Scientist: The target is a Mycobacteriaceae protein described as a cullin, an E3 ubiquitin ligase subunit, and this may be one domain of it: MDLVDPGAESPRETWLRLLLIRAGFPRPQTQIPVYDEYGQLVAVIDMGWAGIKVGVDYEGDHHRTDRRTFNKDIKRAEALTELGWTDVRVTVEDTEGGIIWRVSAAWQRRT

The starting binder is a nanobody, numbered sequentially rather than by an antibody scheme: DVQLVESGGGLVQPGGSLRLSCAASESIFSKKAMAWYRQGPGEQRELVAVILVDGITFYADSVKGRFTISRDNAKNMVYLLMSNLRPEDTAVYYCNRLVGNPWGQGTQVTVSS

Predicted starting complex, target first:
Amino acid sequence: MDLVDPGAESPRETWLRLLLIRAGFPRPQTQIPVYDEYGQLVAVIDMGWAGIKVGVDYEGDHHRTDRRTFNKDIKRAEALTELGWTDVRVTVEDTEGGIIWRVSAAWQRRT
Amino acid sequence: DVQLVESGGGLVQPGGSLRLSCAASESIFSKKAMAWYRQGPGEQRELVAVILVDGITFYADSVKGRFTISRDNAKNMVYLLMSNLRPEDTAVYYCNRLVGNPWGQGTQVTVSS
């Protein structure tokens, strides 16, 4: 496995974004920064809709397996929840229909 | 200009069939995935079937092999053919796009043993 792909949208993230567009969701924002009440950056979400606090992250990136990334993932999940976000985490195990299902469910809760 | 009208529901015996129809306004339907949802008494609305603009379909596990979603892009219509109906399928059925809102009145399906 190659080392970290440090900023480009991966082919898997591109595929995911296009799936959401093809499914008829509004075009998602990408690389969404989320700040806490003190102005500190707590997460950058792969794609989503900030106005309704729904995010979609692709978890298949192996750079997230190191200790530093693991600790950030725990804090990230807690911080996002505290800030009212629903973050749909997608892996290679998910089917297109399953992804569409879960994102639609997140939208339904917000509207 | 926004309109969703579901129809075709009714009372049916277990094992029976029904065909639901949905007339949608152009603004809801055009170039968008469409879906059927259902809501049983005291339950949350749940996604049942999805059809993409290009005709690819997805189904809840509970209805696979029994329900068929289809669309007529020229008429802005979505359909749900329900076969081998079970009492568990009793619900108000709604159509919409994947993001929801607005919602129609729905159409009641009752499967009575």

Where is the site?

Colleague: It spans target R22 to P26 and a mostly helical stretch from T95 onward. All structures and binding outcomes here are predictions from modeled interfaces, not measurements.

Scientist: Each round mutates the running best, initially the starting nanobody. What does F58L do?

Colleague: F58, in CDR2, rests against target E96, G97, I100 and W101. Leucine is predicted to diminish binding. No reliable pose emerges, but it probably covers less of that helix than the ring does.

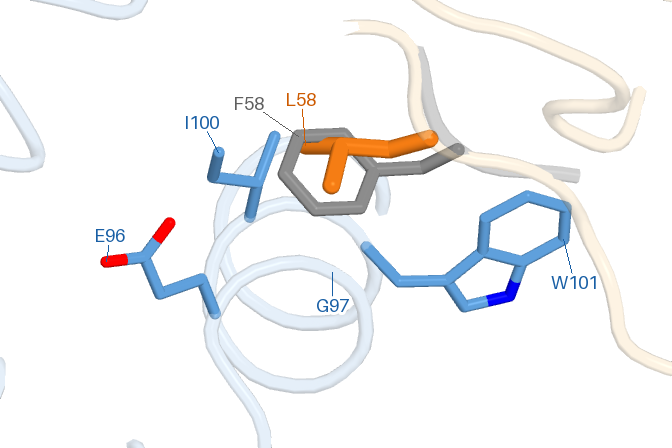
F58L beside target E96, G97, I100 and W101, with the old side chain gray, the new one orange and target residues blue. In every panel, a dashed line is a polar contact in that particular model; some don't hold up in repeat predictions, and the text doesn't count them.

Scientist: And L98F, in CDR3?

Colleague: L98 touches target A23, F25, I100 and S104, and its backbone hydrogen-bonds to S104 and Q108. This mutation is predicted to diminish binding. Its contacts are uncertain, though a rigid ring may fit poorly between the target's loop and helix.

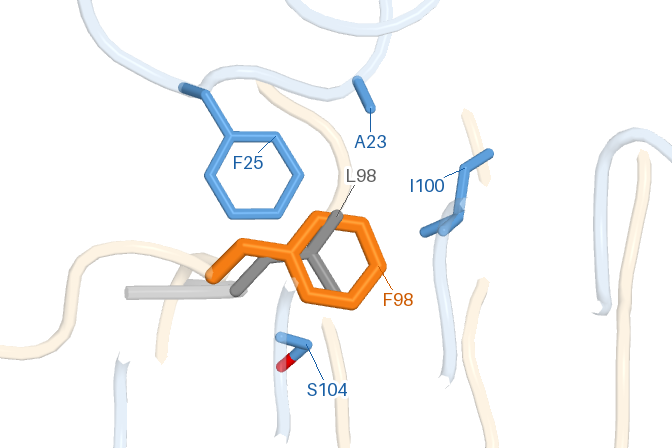
L98F among target A23, F25, I100 and S104.

Scientist: What about D54N/Y59T/L98N?

Colleague: Besides L98, this changes CDR2's D54 and Y59, which graze target R22 and W101 respectively. The trio is predicted to diminish binding and cannot be placed confidently. A polar amide may suit L98's greasy surroundings badly, but its effect isn't isolated.

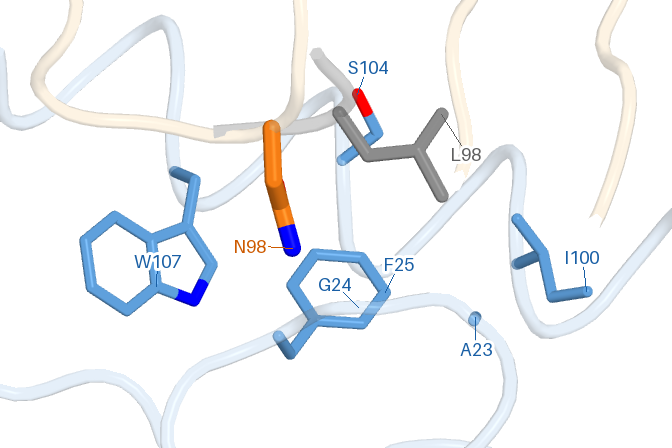
L98N overlaid on the earlier pose, near target A23, F25, I100 and S104.

Scientist: How does F58Y/V99T fare?

Colleague: F58 lies along the target helix, while CDR3's V99 contacts target F25 and W107. The pair is predicted to boost binding and becomes the running best. Y58 touches target G97 and W101, and T99 keeps valine's partners. Both roughly preserve shape while introducing a hydroxyl, but the contacts don't explain the gain.

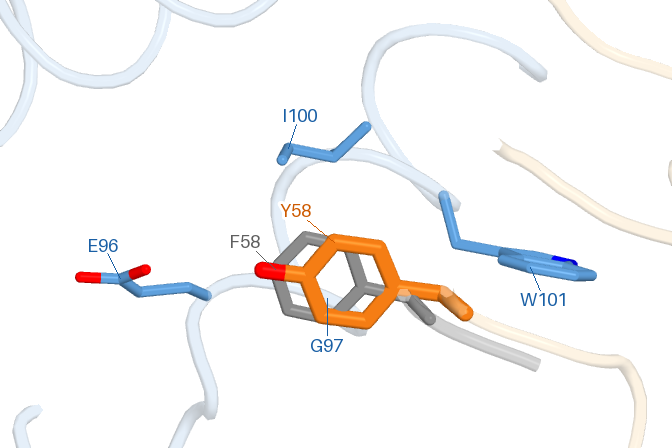
F58Y with target E96, G97, I100 and W101.

Scientist: From there, Y58N/T99Q?

Colleague: Y58 meets target G97 and W101, and T99 meets target F25 and W107. Replacing both is predicted to diminish binding sharply, leaving no dependable pose. Lost ring packing or glutamine's extra length could be responsible.

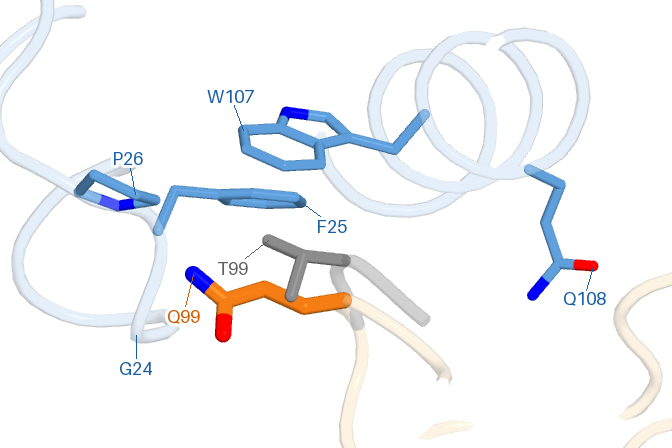
T99Q near target F25, P26, W107 and Q108.

Scientist: What happens with L98K/T99I?

Colleague: L98 now sits against target F25, I100 and S104, with T99 against target F25 and W107. These mutations are predicted to diminish binding greatly. The geometry is unresolved; burying lysine's charge is a plausible cost, although isoleucine may contribute.

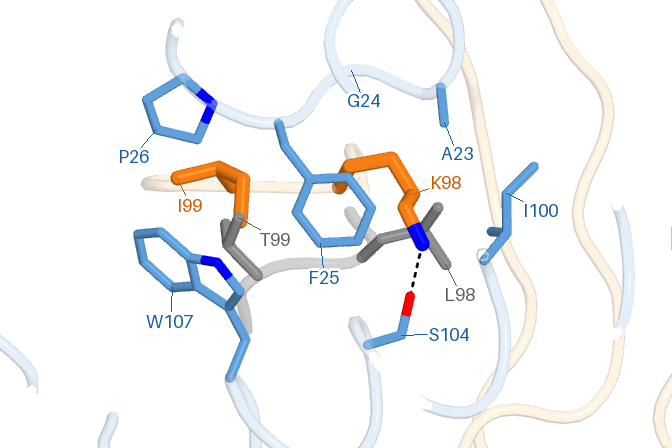
L98K/T99I amid target F25, I100, S104 and W107.

Scientist: And A33I, in CDR1?

Colleague: A33 nestles against target A23. On its own, isoleucine is predicted to diminish binding severely. There is no trustworthy pose, but the likely inference is that a branched side chain lacks room here.

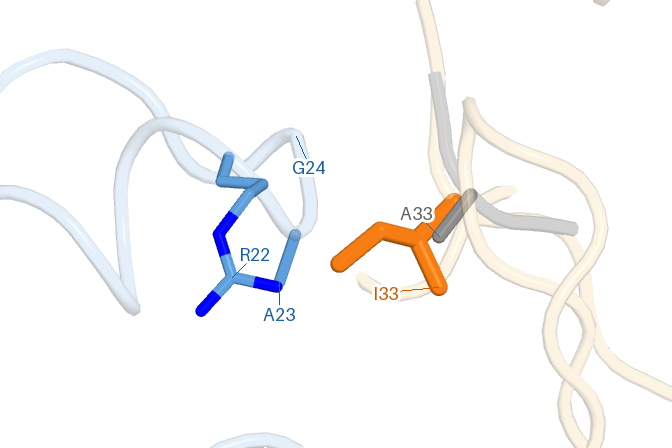
A33I overlaid on the earlier pose, beside target R22, A23 and G24.

Scientist: What does N101H do?

Colleague: N101, in CDR3, only brushes target T111. Predicted binding is essentially unchanged, so the running best keeps asparagine. Histidine leans on T111 and hydrogen-bonds to its backbone, but contacts with a possibly mobile chain end may be worth little.

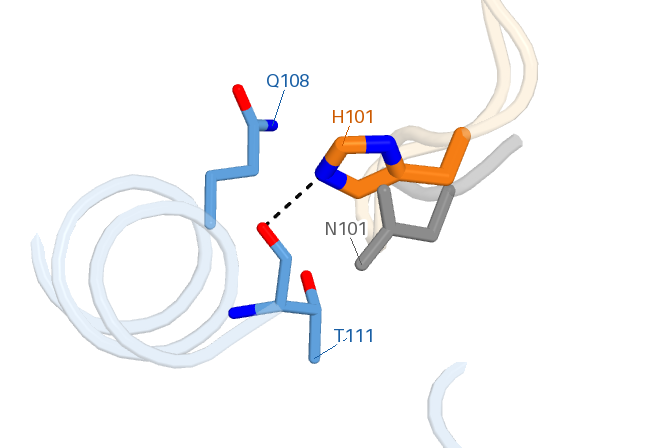
N101H near target Q108 and T111.

Scientist: How about Y58L/Y59D/N101G?

Colleague: Y58 contacts target G97 and W101, while Y59 and N101 skim target W101 and T111 respectively. Together the mutations are predicted to diminish binding steeply, with no clear pose. Leucine at 58 already fares poorly alone, and the other changes may add to that.

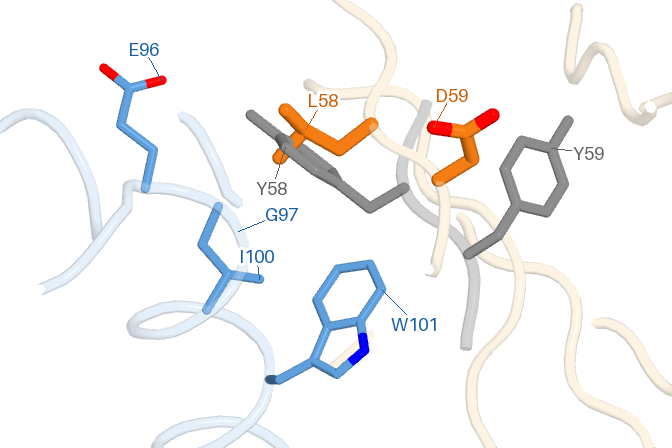
Y58L/Y59D beside target E96, G97, I100 and W101.

Scientist: And A33P/Y58D/G100R?

Colleague: A33 touches target A23, Y58 touches target G97 and W101, and CDR3's G100 just reaches target Q108. This set is predicted to diminish binding heavily. Without a reliable structure, the causes are guesses: aspartate may repel target E96, proline may distort CDR1, or arginine may crowd CDR3.

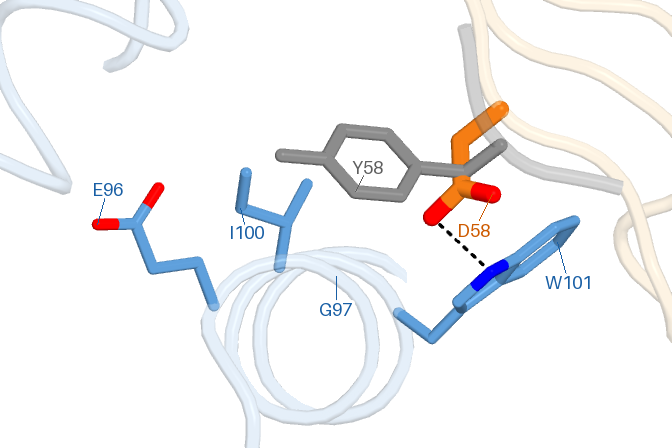
Y58D with target E96, G97, I100 and W101.

Scientist: What comes of K32N?

Colleague: K32, in CDR1, makes only glancing contact with target G24. Asparagine is predicted to boost binding and joins the running best. It scarcely touches G24 either, so local contacts don't explain the improvement. Elsewhere in this model, binder Y58 hydrogen-bonds to target E96, though any causal link is unclear.

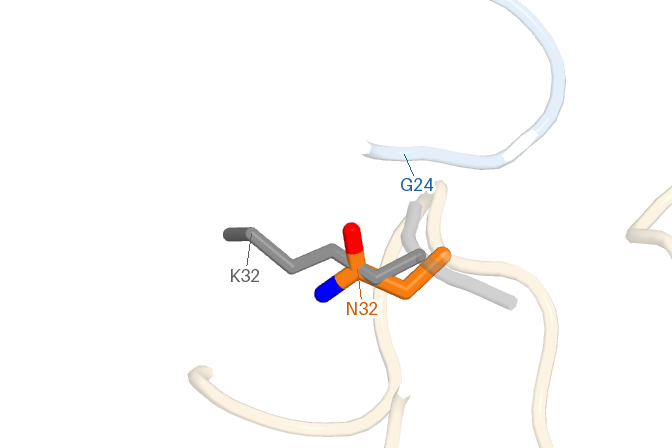
K32N beside target G24.

Scientist: Building on that, V50H/Y58I/L98A?

Colleague: CDR2's V50 rests on target W101, Y58 on target E96, G97 and W101, and L98 on target F25, I100 and S104. The combination is predicted to diminish binding greatly, and its placement is uncertain. Histidine may crowd W101, isoleucine cannot make tyrosine's side-chain hydrogen bond, and alanine may leave a gap.

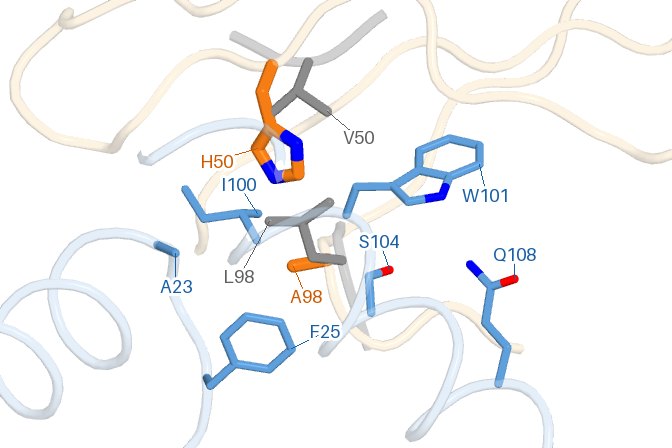
V50H/L98A among target F25, I100, W101 and S104.

Scientist: What about L52F/L98I/N101R?

Colleague: CDR2's L52 lightly touches target R22, A23 and I100. L98 lies against target F25, I100 and S104, and N101 grazes target T111. This round's mutations are predicted to diminish binding sharply. No convincing pose results; added bulk at 52 or 101, or altered branching at 98, could each interfere.

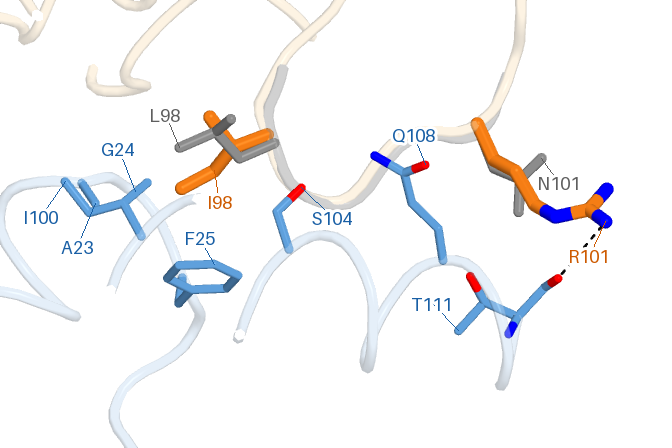
L98I/N101R near target F25, I100, S104, Q108 and T111.

Scientist: And A33M/Y58W?

Colleague: A33 abuts target A23, while Y58 hydrogen-bonds to target E96 and covers G97 and W101. Enlarging both is predicted to diminish binding severely. The new contacts are unknown. Crowding at 33 would agree with A33I, but tryptophan could also be too large.

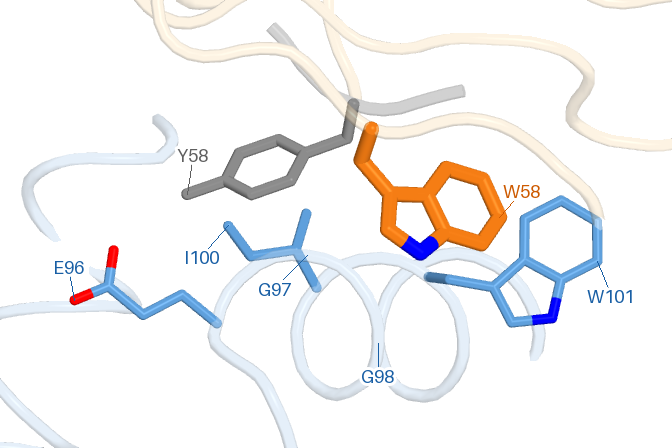
Y58W beside target E96, G97, G98, I100 and W101.

Scientist: How does L98M fare?

Colleague: L98 contacts target F25, I100 and S104, with backbone hydrogen bonds to S104 and Q108. Methionine is predicted to leave binding about level, so leucine stays. M98 touches target G24 and F25. Binder L47 gains a backbone hydrogen bond to target W101 and contact with S104, and binder L52 settles against target R22.

Meanwhile, binder A33 and T99 lose their packing with target A23 and F25 respectively, and binder Y37 loses its hydrogen bond to target Q108. The gains and losses plausibly cancel.

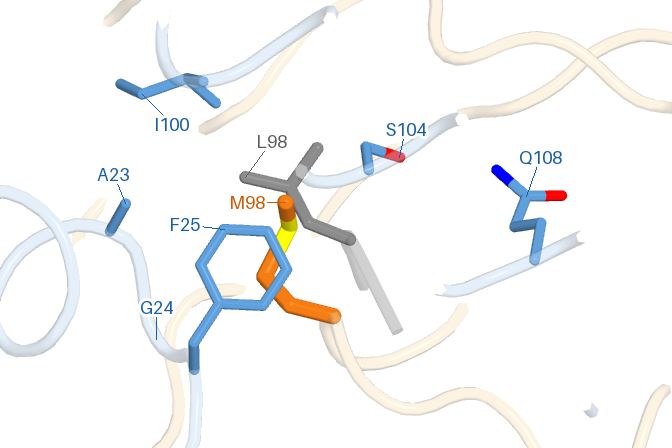
L98M among target G24, F25, I100, S104 and Q108.

Scientist: What does Y58R/Y59M/L98V do?

Colleague: Y58 engages target E96, G97 and W101, Y59 brushes target W101, and L98 meets target F25, I100 and S104. The three together are predicted to boost binding and enter the running best.

R58 hydrogen-bonds to target T95 and lies against W101, as suits a long side chain with a flat, positive tip. M59 remains peripheral, and V98 touches target F25 and S104. In the framework, R45 gains packing and a backbone hydrogen bond with target Q108, Y37 loses its bond to that residue, and L47 reaches target S104. The smaller valine may let the framework settle differently, but no single mutation can take the credit.

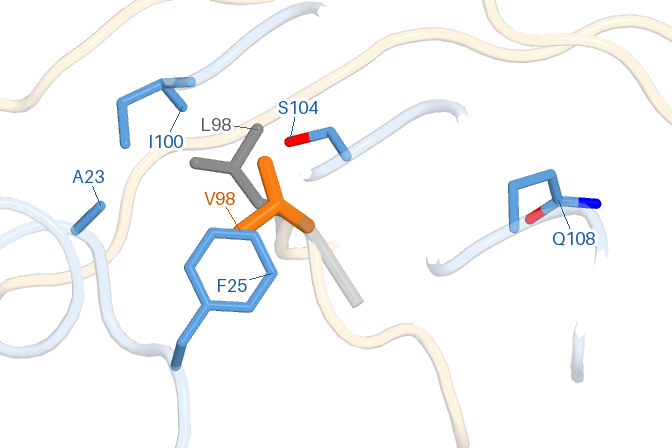
L98V among target A23, F25, I100, S104 and Q108.

Scientist: Which design is best overall?

Colleague: The one carrying K32N/F58R/Y59M/L98V/V99T, which is predicted to boost binding greatly over the start and has a confidently modeled interface: DVQLVESGGGLVQPGGSLRLSCAASESIFSKNAMAWYRQGPGEQRELVAVILVDGITRMADSVKGRFTISRDNAKNMVYLLMSNLRPEDTAVYYCNRVTGNPWGQGTQVTVSS

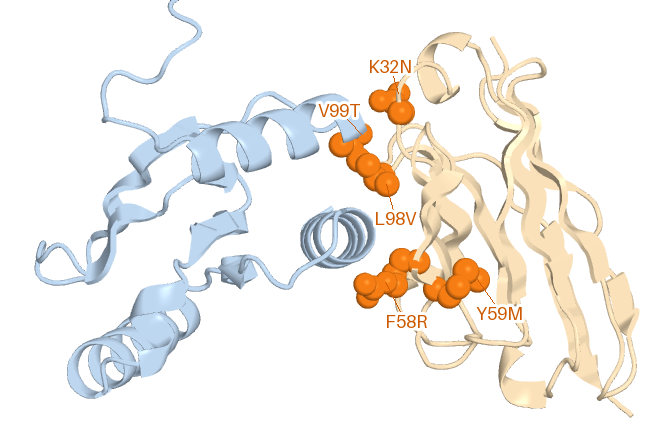
The final complex, with the target pale blue, the binder pale orange and side chains that differ from the start as orange spheres.

Scientist: So what does this target want from a binder?

Colleague: The predictions favor covering two aromatic patches. Target W101 is surrounded by the binder's nonpolar L47, V50 and A60, plus position 58. There, tyrosine and arginine each appear in an improved combination, and both offer a flat surface and hydrogen bonding. At target F25 and W107, the predictions favor a moderately sized hydrophobic residue at binder 98, such as valine, leucine or methionine, beside a compact one such as threonine at 99.

They also favor a small alanine at binder 33, whose backbone hydrogen-bonds to that of target A23 in the final model, and asparagine over lysine at 32. Framework Y37 and R45 complete the interface at target Q108.

The clearest things to avoid are bulk at binder 33, phenylalanine at 98 and leucine at 58, each supported by a single mutation. Polar or charged residues at 98 and short polar ones at 58 also look unfavorable, though that evidence comes only from combinations.